Antibody Fv variants against an Escherichia coli PTS EIIA domain

The target is the PTS EIIA type-1 domain of the Escherichia coli PTS system beta-glucoside-specific EIIBCA component.

Target sequence: DTTFASGLLGKGIAILPSVGEVRSPVAGRIASLFATLHAIGIESDDGVEILIHVGIDTVKLDGKFFSAHVNVGDKVNTGDRLISFDIPAIREAGFDLTTPVLISN

Starting Fv, with VH and VL each numbered sequentially: VH: EVQLVQSGAEVKKPGSSVKVSCKASGYIFSNYSISWVRQAPGQGLEWMGEISLIFDRTYYAQKFQGRVTITADESTSTAYMELSSLRSEDTAVYYCARGILPHEWFDYWGQGTLVTVSS VL: NFMLTQPHSVSESPGKTVTISCTRSSGSIGSREVQWYQQRPGSAPTTVIYRNSNRPSGVPDRFSGSIDSSSNSASLTISGLKTEDEADYYCQSYDSSLDILVFGGGTKLTVL

Co-folded model of the target and the binder:
Amino acid sequence: DTTFASGLLGKGIAILPSVGEVRSPVAGRIASLFATLHAIGIESDDGVEILIHVGIDTVKLDGKFFSAHVNVGDKVNTGDRLISFDIPAIREAGFDLTTPVLISN
Amino acid sequence: EVQLVQSGAEVKKPGSSVKVSCKASGYIFSNYSISWVRQAPGQGLEWMGEISLIFDRTYYAQKFQGRVTITADESTSTAYMELSSLRSEDTAVYYCARGILPHEWFDYWGQGTLVTVSS
Amino acid sequence: NFMLTQPHSVSESPGKTVTISCTRSSGSIGSREVQWYQQRPGSAPTTVIYRNSNRPSGVPDRFSGSIDSSSNSASLTISGLKTEDEADYYCQSYDSSLDILVFGGGTKLTVL
């Protein structure tokens, strides 16, 4: 289940995930994948750069509880699975799973 | 074109405070973070702290905790860094730098603001 | 927590290739992305490499970055050296244990 919180993150969209996966919102190409797997950037076919950051400060988890299903440079379609993560484990570790989805260009 | 334009050089006495501004243009200010990095004469770069408008959070290096305050005014697209209880070793060029997410990398830098602390 | 160690200076002739190292003192160099910044004399830094090997728009492809896990280091390589490349270069990474951004000590590149 997805919750939008306009204004919480300025001009972006924030999602509170109920399912532990990130799927591509557009057709495009994987532009970046953070080494700690908590964030991923997609360049859409029309040149829009989208950044999805799972949770707040989750870089501190050092990749724990995250898995990637794509690599940088992969072509993707809307709905393709990109990252999976363990919601209960991340919450137990004390992290907020509010997930910004931003246009970065 | 993304630009970060900082306020002008300042001369301050020990014990006083300085507030440096960093006006952003050419992008959606609230979608990015602003870090403050300083450079003492002849020395390297030292990260001081960061404000994330995305996360609505401010992060400080422990060395500066209690002396530095980083804020932003979204209506003017301006970030501020205030350093209090100035000492001579705070003489440095202070830079603002833009990042997308906190704790990551910077893609654009301001021109720098020289702050000289002398009696 | 960790430090990033760079040589104090390097020099090379125009047209040649130089490599600047950035060695991480503890933990794996690959555990966090490494950035490189160029600072010409009297100027603000600019970003030449982010996330180990990516170039921002406008940075020539003769600048490249790499990671070497065996020496626990990152490297900035500049081929086809030009006199305008004469600058200080800083590597940077993130230390999650101290929650800070760590810069290397800087390397002065002289183009002779």
């Amino acid at each position: 289940d997805t919750t939008f919180a306009s204004g919480l993150l300025g001009k972006g969209i924030a999602i509170l995930p109920s399912v532990g996966e990130v799927r591509s919102p557009v057709a495009g190409r994987i532009a970046s994948l953070f080494a700690t797997l908590h964030a991923i950037g997609i360049e859409s076919d029309d040149g829009v750069e989208i950044l999805i950051h799972v949770g707040i400060d989750t870089v501190k988890l050092d990749g724990k509880f995250f898995s990637a299903h794509v690599n940088v440079g992969d072509k993707v379609n809307t709905g393709d699975r990109l990252i999976s993560f363990d919601i209960p484990a991340i919450r137990e570790a004390g992290f907020d799973l509010t997930t910004p989805v931003l246009i970065s260009n | 074109e993304v630009q970060l334009v900082q306020s002008g050089a300042e001369v301050k006495k020990p014990g006083s405070s300085v507030k440096v501004s960093c006006k952003a243009s050419g992008y959606i200010f609230s979608n990015y973070s602003i870090s403050w990095v300083r450079q003492a004469p002849g020395q390297g770069l030292e990260w001081m702290g960061e404000i994330s408008l995305i996360f609505d959070r401010t992060y400080y290096a422990q060395k500066f905790q209690g002396r530095v305050t980083i804020t932003a005014d979204e209506s003017t697209s301006t970030a501020y860094m205030e350093l209090s209880s100035l000492r001579s070793e705070d003489t440095a060029v202070y830079y603002c730098a833009r990042g997308i997410l906190p704790h990551e990398w910077f893609d654009y830098w301001g021109q720098g603001t020289l702050v000289t602390v002398s009696s | 927590n960790f430090m990033l160690t760079q040589p104090h200076s390097v020099s090379e002739s125009p047209g040649k290739t130089v490599t600047i190292s950035c060695t991480r003192s503890s933990g794996s160099i690959g555990s966090r992305e490494v950035q490189w910044y160029q600072q010409r004399p009297g100027s603000a830094p600019t970003t030449v490499i982010y996330r180990n090997s990516n170039r921002p728009s406008g940075v020539p492809d003769r600048f490249s970055g790499s990671i070497d896990s065996s020496s626990n280091s990152a490297s900035l390589t500049i081929s086809g050296l030009k006199t305008e490349d004469e600058a200080d270069y800083y590597c940077q990474s993130y230390d999650s244990s101290l929650d800070i951004l760590v810069f290397g000590g800087g390397t002065k590149l002289t183009v002779l």

All structures and binding outcomes here are computed, not measured.

Variant 1 combines VH S33T with VL R32I/I100L. VL R32, in CDR-L1, hydrogen-bonds to the backbone of target V59 and forms a salt bridge with target D62; the other two residues make no steady contact. The variant is inferior to the start by the score, so the start remains the working design. No reliable pose emerges. Losing the arginine's polar contacts may matter, but the replacements cannot be separated.

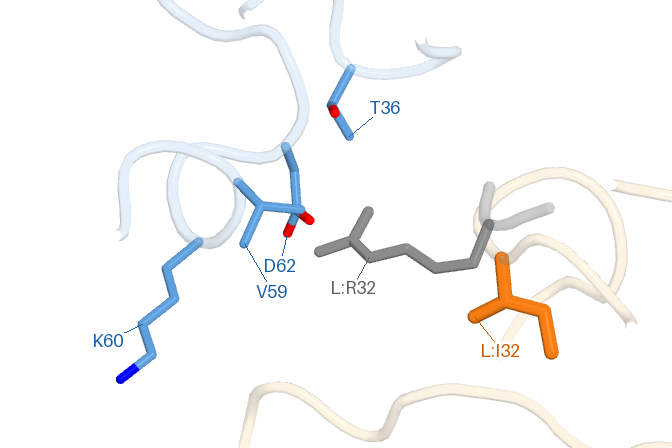
VL R32I near target V59 and D62, with the old side chain gray, the new one orange and target residues blue. The close-ups each come from a single predicted structure, whose polar contacts are dashed; the text counts only contacts that most of the models share.

Variant 2 is VH H103D, at a CDR-H3 histidine that grazes target D57 and V59. By the score, it is inferior. The new contacts are uncertain, though an aspartate here could be repelled by target D57.

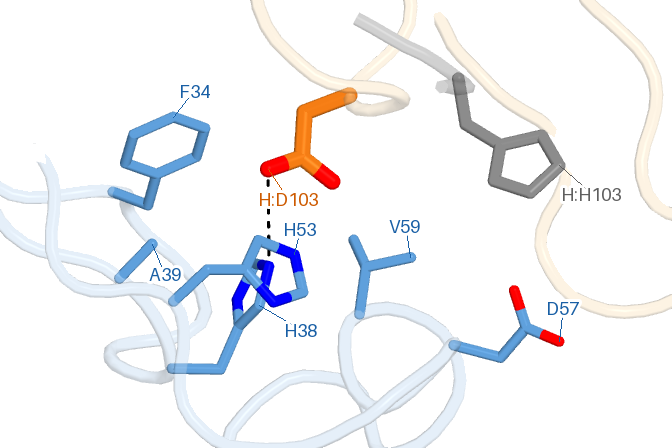
VH H103D with target H38, H53, D57 and V59.

Variant 3 is VL S31Y, in CDR-L1, where the serine just brushes target T36. The score is essentially level, and the serine stays. The tyrosine only skims target A35 and T36, suggesting that its bulk finds little use. Elsewhere, VH N31 gains contacts with target G10 and K11, while VH I28, I54 and L101 lose packing.

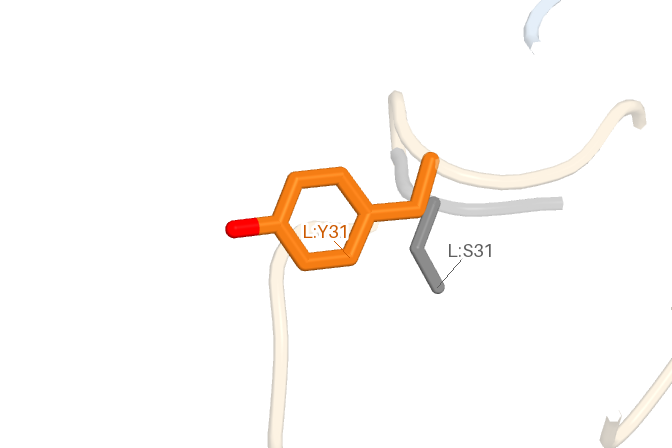
VL S31Y, with no target residue near enough to draw.

Variant 4, VH F55L, changes a CDR-H2 ring that rests against target H53 and I56. It is inferior by the score and cannot be placed with confidence. Leucine is still hydrophobic, so the ring's size or flat face probably matters.

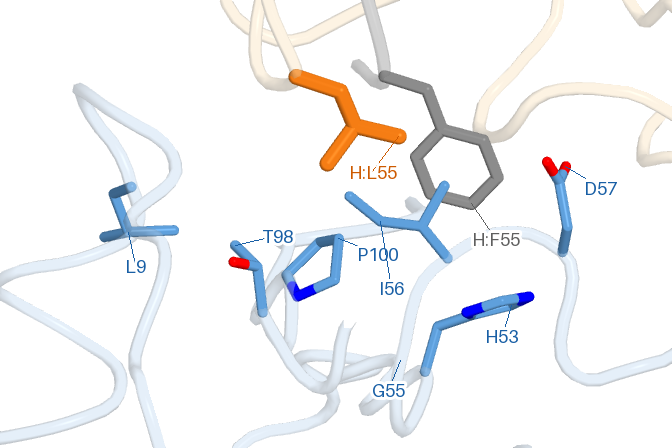
VH F55L beside target H53, I56 and D57.

Variant 5 joins VH L53V/R57Y to VL D99W. In CDR-H2, VH L53 has no steady contact, while VH R57 lies against target I56 and pairs with target D57. VL D99, in CDR-L3, pairs with target K60. The combination scores as inferior, and its pose is unresolved. Removing both salt bridges is a plausible cause.

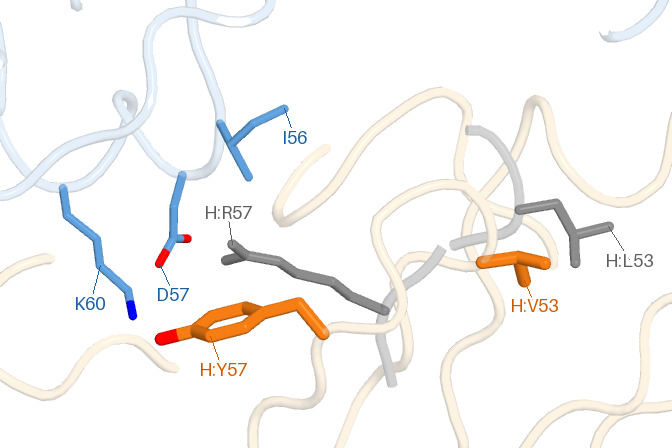
VH L53V/R57Y with target I56, D57 and K60.

Variant 6 carries VH R57N and VL R51V/Y94A. VH R57 has its salt bridge to target D57, VL R51 in CDR-L2 lightly touches target S32 and F34, and VL Y94 in CDR-L3 packs against target V59. The result is inferior by the score. There is no dependable model, but the shorter side chains may give up both charge pairing and packing.

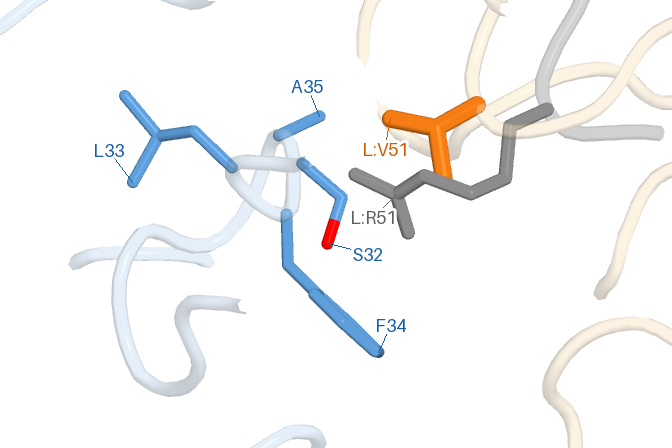
VL R51V near target S32 and F34.

Variant 7 is VH D56G/L101M/H103G. VH D56, in CDR-H2, has no lasting contact; in CDR-H3, VH L101 sits against target F34, L51 and H53, and VH H103 grazes target D57 and V59. The score marks it inferior. Its binding geometry is uncertain; a poorer hydrophobic fit or loops loosened by glycine could contribute.

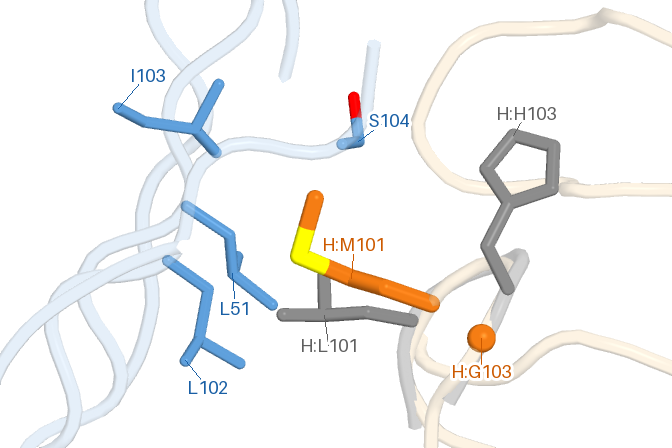
VH L101M/H103G near target L51, L102 and S104, with the old binder overlaid on the new pose.

Variant 8, VL Y94F, removes the hydroxyl from the ring that meets target V59. It is inferior by the score and yields no trustworthy pose. The packing contact alone does not explain why the hydroxyl should matter.

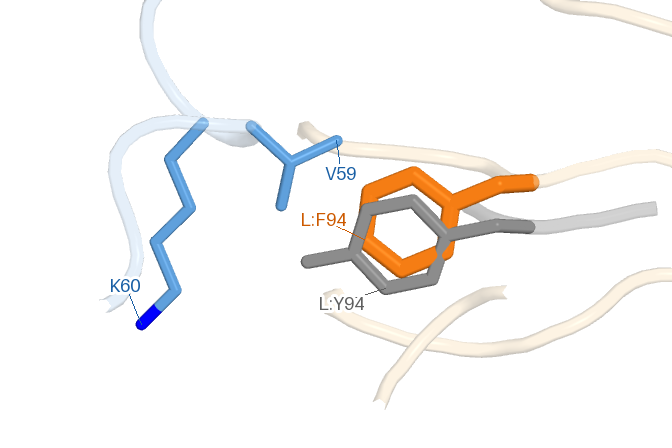
VL Y94F beside target V59 and K60.

Variant 9 is VL R32S, shortening the residue that bonds to target D62 and the V59 backbone. It scores as inferior to the working design. The complex is not confidently modelled, but serine is probably too short to reach those partners.

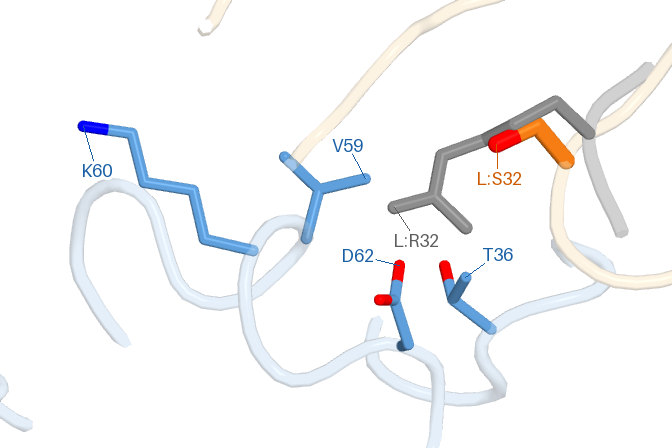
VL R32S with target T36, V59 and D62.

Variant 10, VL R51W, replaces the arginine at the edge of target S32 and F34. By the score, tryptophan is inferior. No clear pose results; the rigid ring may be hard to accommodate there.

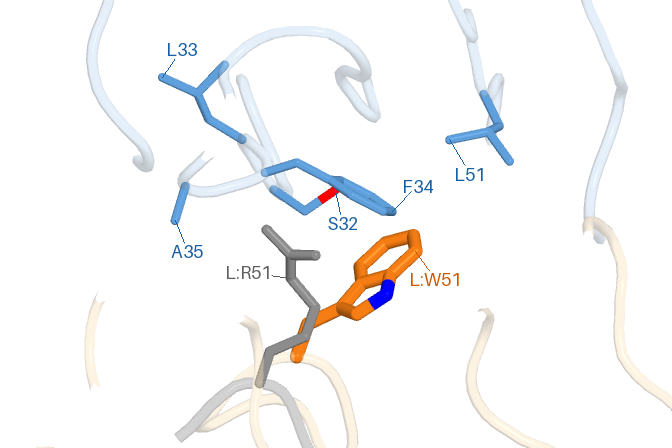
VL R51W near target S32, F34 and A35.

Variant 11 is VL S96Y, at a CDR-L3 serine in marginal contact with target D62. This replacement is inferior by the score. Its contacts cannot be assigned, so crowding by the larger side chain is only a guess.

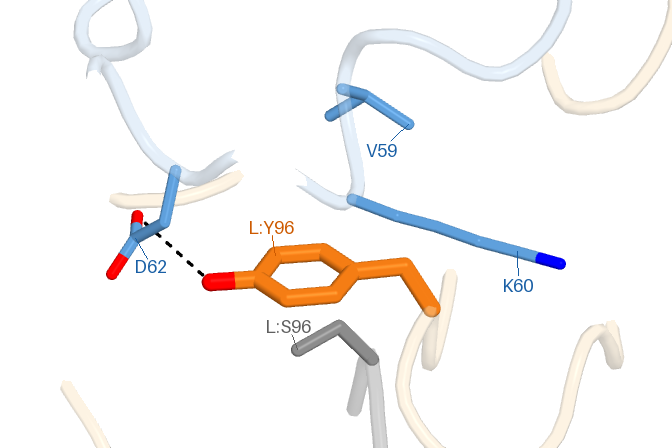
VL S96Y with target V59, K60 and D62.

Variant 12 is VL R32Q, changing the arginine that bonds to target D62 and the V59 backbone. It is superior by the score and becomes the working design. Glutamine keeps the backbone hydrogen bond and makes another to target D62, suggesting that reach matters more here than charge. VH F55 gains packing against target D57 and VL S96 against target K60, while VL D99 loses its salt bridge to that lysine.

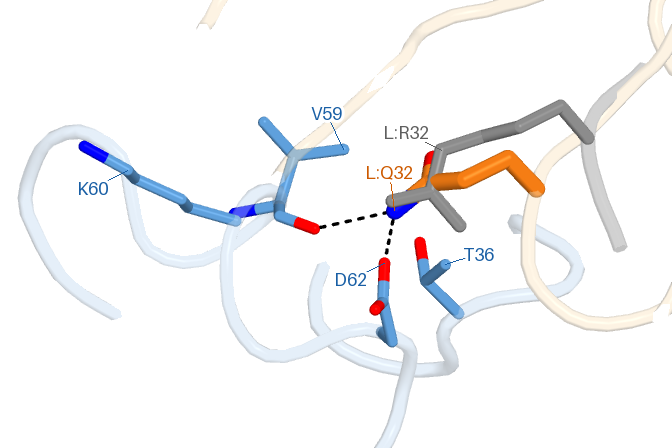
VL R32Q with target T36, V59 and D62.

Variant 13 adds VH I28F/E104D and VL Q32Y. VH I28 in CDR-H1 touches target K11, VH E104 in CDR-H3 lies against target F34, and VL Q32 hydrogen-bonds to target V59 and D62. The score rates the set superior, and all three replacements carry forward. VL Y32 packs against target T36 and V59 while still bonding to target D62. VH F28 meets target G10, and VH D104 stays on target F34. VH I100 gains packing with target L51 and S104, while the contacts just gained by VH F55 and VL S96 disappear. The new packing may explain the gain, but no single replacement can be credited.

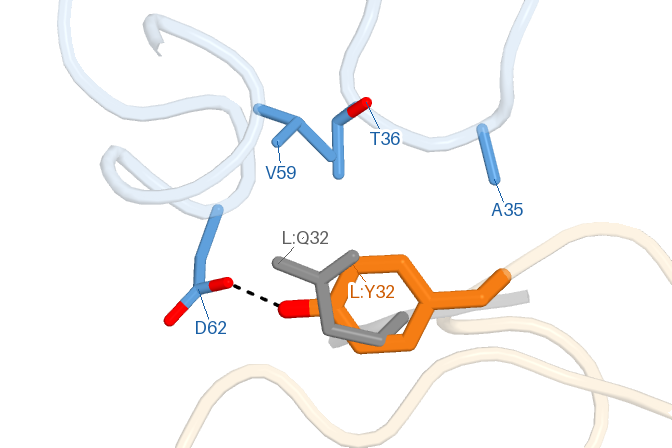
VL Q32Y among target A35, T36, V59 and D62.

Variant 14 applies VH H103D to this new working design, where the histidine still only grazes target D57 and V59. It is far inferior by the score. Again no reliable pose forms, and repulsion from target D57 would fit both results.

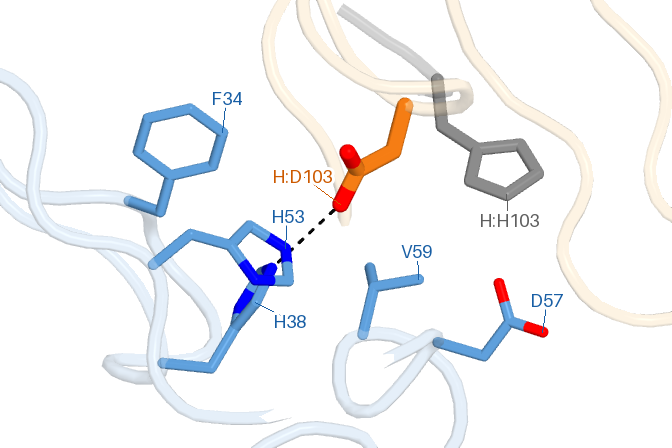
VH H103D near target F34, H38, H53 and D57.

Variant 15, VL Y32M, replaces the tyrosine that covers target T36 and V59 and bonds to target D62. Methionine is superior by the score and enters the working design. It keeps the packing without the hydrogen bond. VH H103 now rests against target F34 and hydrogen-bonds to target H38 and H53, while VH F28 leaves target G10. A flexible nonpolar side chain may suit the threonine and valine methyl groups while letting CDR-H3 settle.

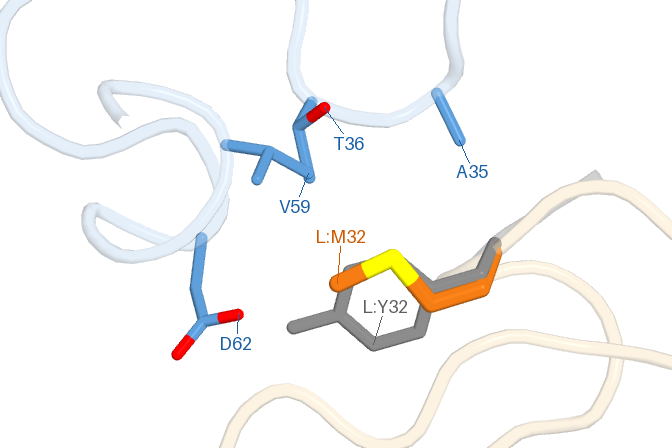
VL Y32M beside target T36, V59 and D62.

Variant 16 is VL D99W alone. In the working design, this aspartate packs against target K60 and once more forms a salt bridge with it. The variant is inferior by a wide margin in the score. Tryptophan contacts target D57 and K60 but offers no countercharge, which is the likely cost. VH F28 and N31 gain packing, but VH I54 and VL M32 lose some, and VH H103 loses its bond to target H53.

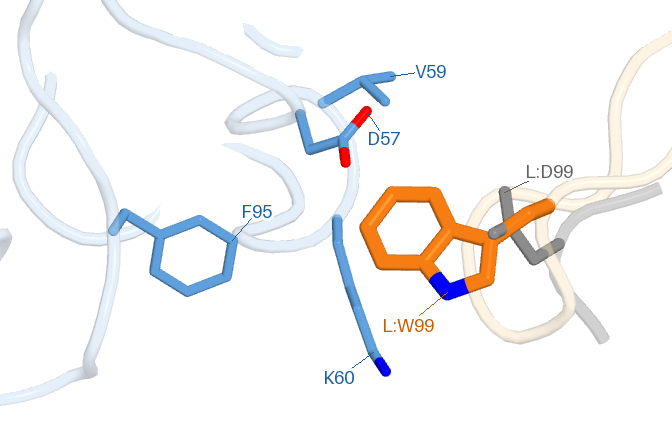
VL D99W with target D57, V59 and K60.

Variant 17, VL D99V, puts a small hydrophobic residue in place of the same partner of target K60. By the score, it is far inferior. Valine keeps the packing without the salt bridge, and among other shifts VL M32 again loses target T36. Since both small and large replacements fare poorly, lost charge is a likelier explanation than size.

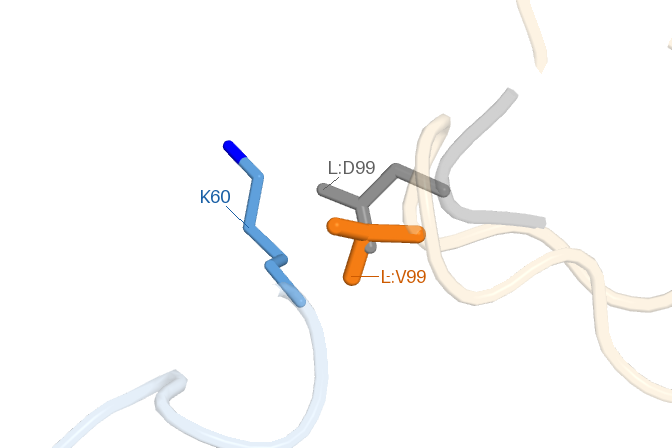
VL D99V beside target K60.

Variant 18 is VL M32S, trimming the side chain that lies on target T36 and V59. It is inferior by the score, so methionine stays. Serine only brushes target A35, and VH H103 loses its packing on target F34 and its bonds to target H38 and H53. This suggests that VL position 32 influences how CDR-H3 sits.

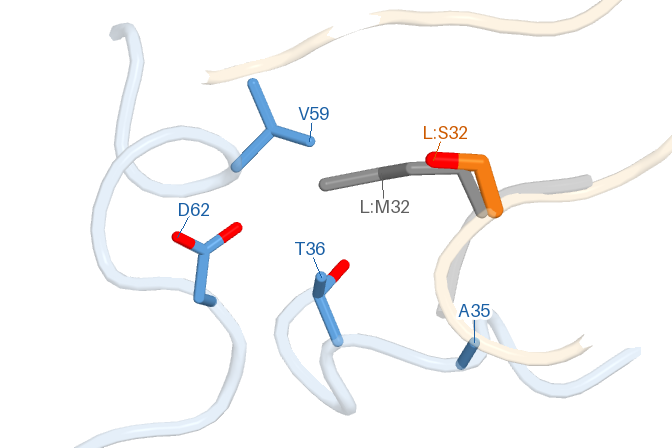
VL M32S with target A35, T36 and V59.

The best design overall is variant 15, carrying VH I28F/E104D and VL R32M relative to the start. It is far superior to the start by the score, and its predicted interface is moderately confident.

Final Fv: VH: EVQLVQSGAEVKKPGSSVKVSCKASGYFFSNYSISWVRQAPGQGLEWMGEISLIFDRTYYAQKFQGRVTITADESTSTAYMELSSLRSEDTAVYYCARGILPHDWFDYWGQGTLVTVSS VL: NFMLTQPHSVSESPGKTVTISCTRSSGSIGSMEVQWYQQRPGSAPTTVIYRNSNRPSGVPDRFSGSIDSSSNSASLTISGLKTEDEADYYCQSYDSSLDILVFGGGTKLTVL

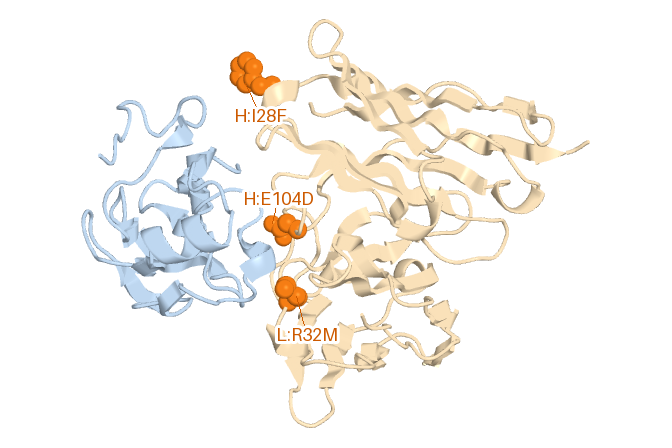
The whole final complex, with the target pale blue, the binder pale orange and the side chains that differ from the start as orange spheres.

The predictions favor a binder that covers the target's exposed hydrophobic residues and complements the neighboring charges. In the model, VH L101 sits on target F34, L51 and H53, VH I54 on target P100 and L102, and VH F55 on target H53 and I56, where phenylalanine is preferred to leucine. Histidine at VH 103 supplies hydrogen bonds to target H38 and H53. Around target V59, the predictions favor tyrosine at VL 94 and a long, uncharged side chain at VL 32, with methionine the best tried. They also favor aspartate at VL 99 opposite target K60. VH R57 and Y59 engage target D57, although neither is tested alone, nor are the retained VH F28 and D104.

For predicted binding, the choices to avoid are aspartate at VH 103, hydrophobic replacements at VL 99, serine at VL 32, loss of the VL Y94 hydroxyl, and bulky aromatic rings at VL 51 or VL 96.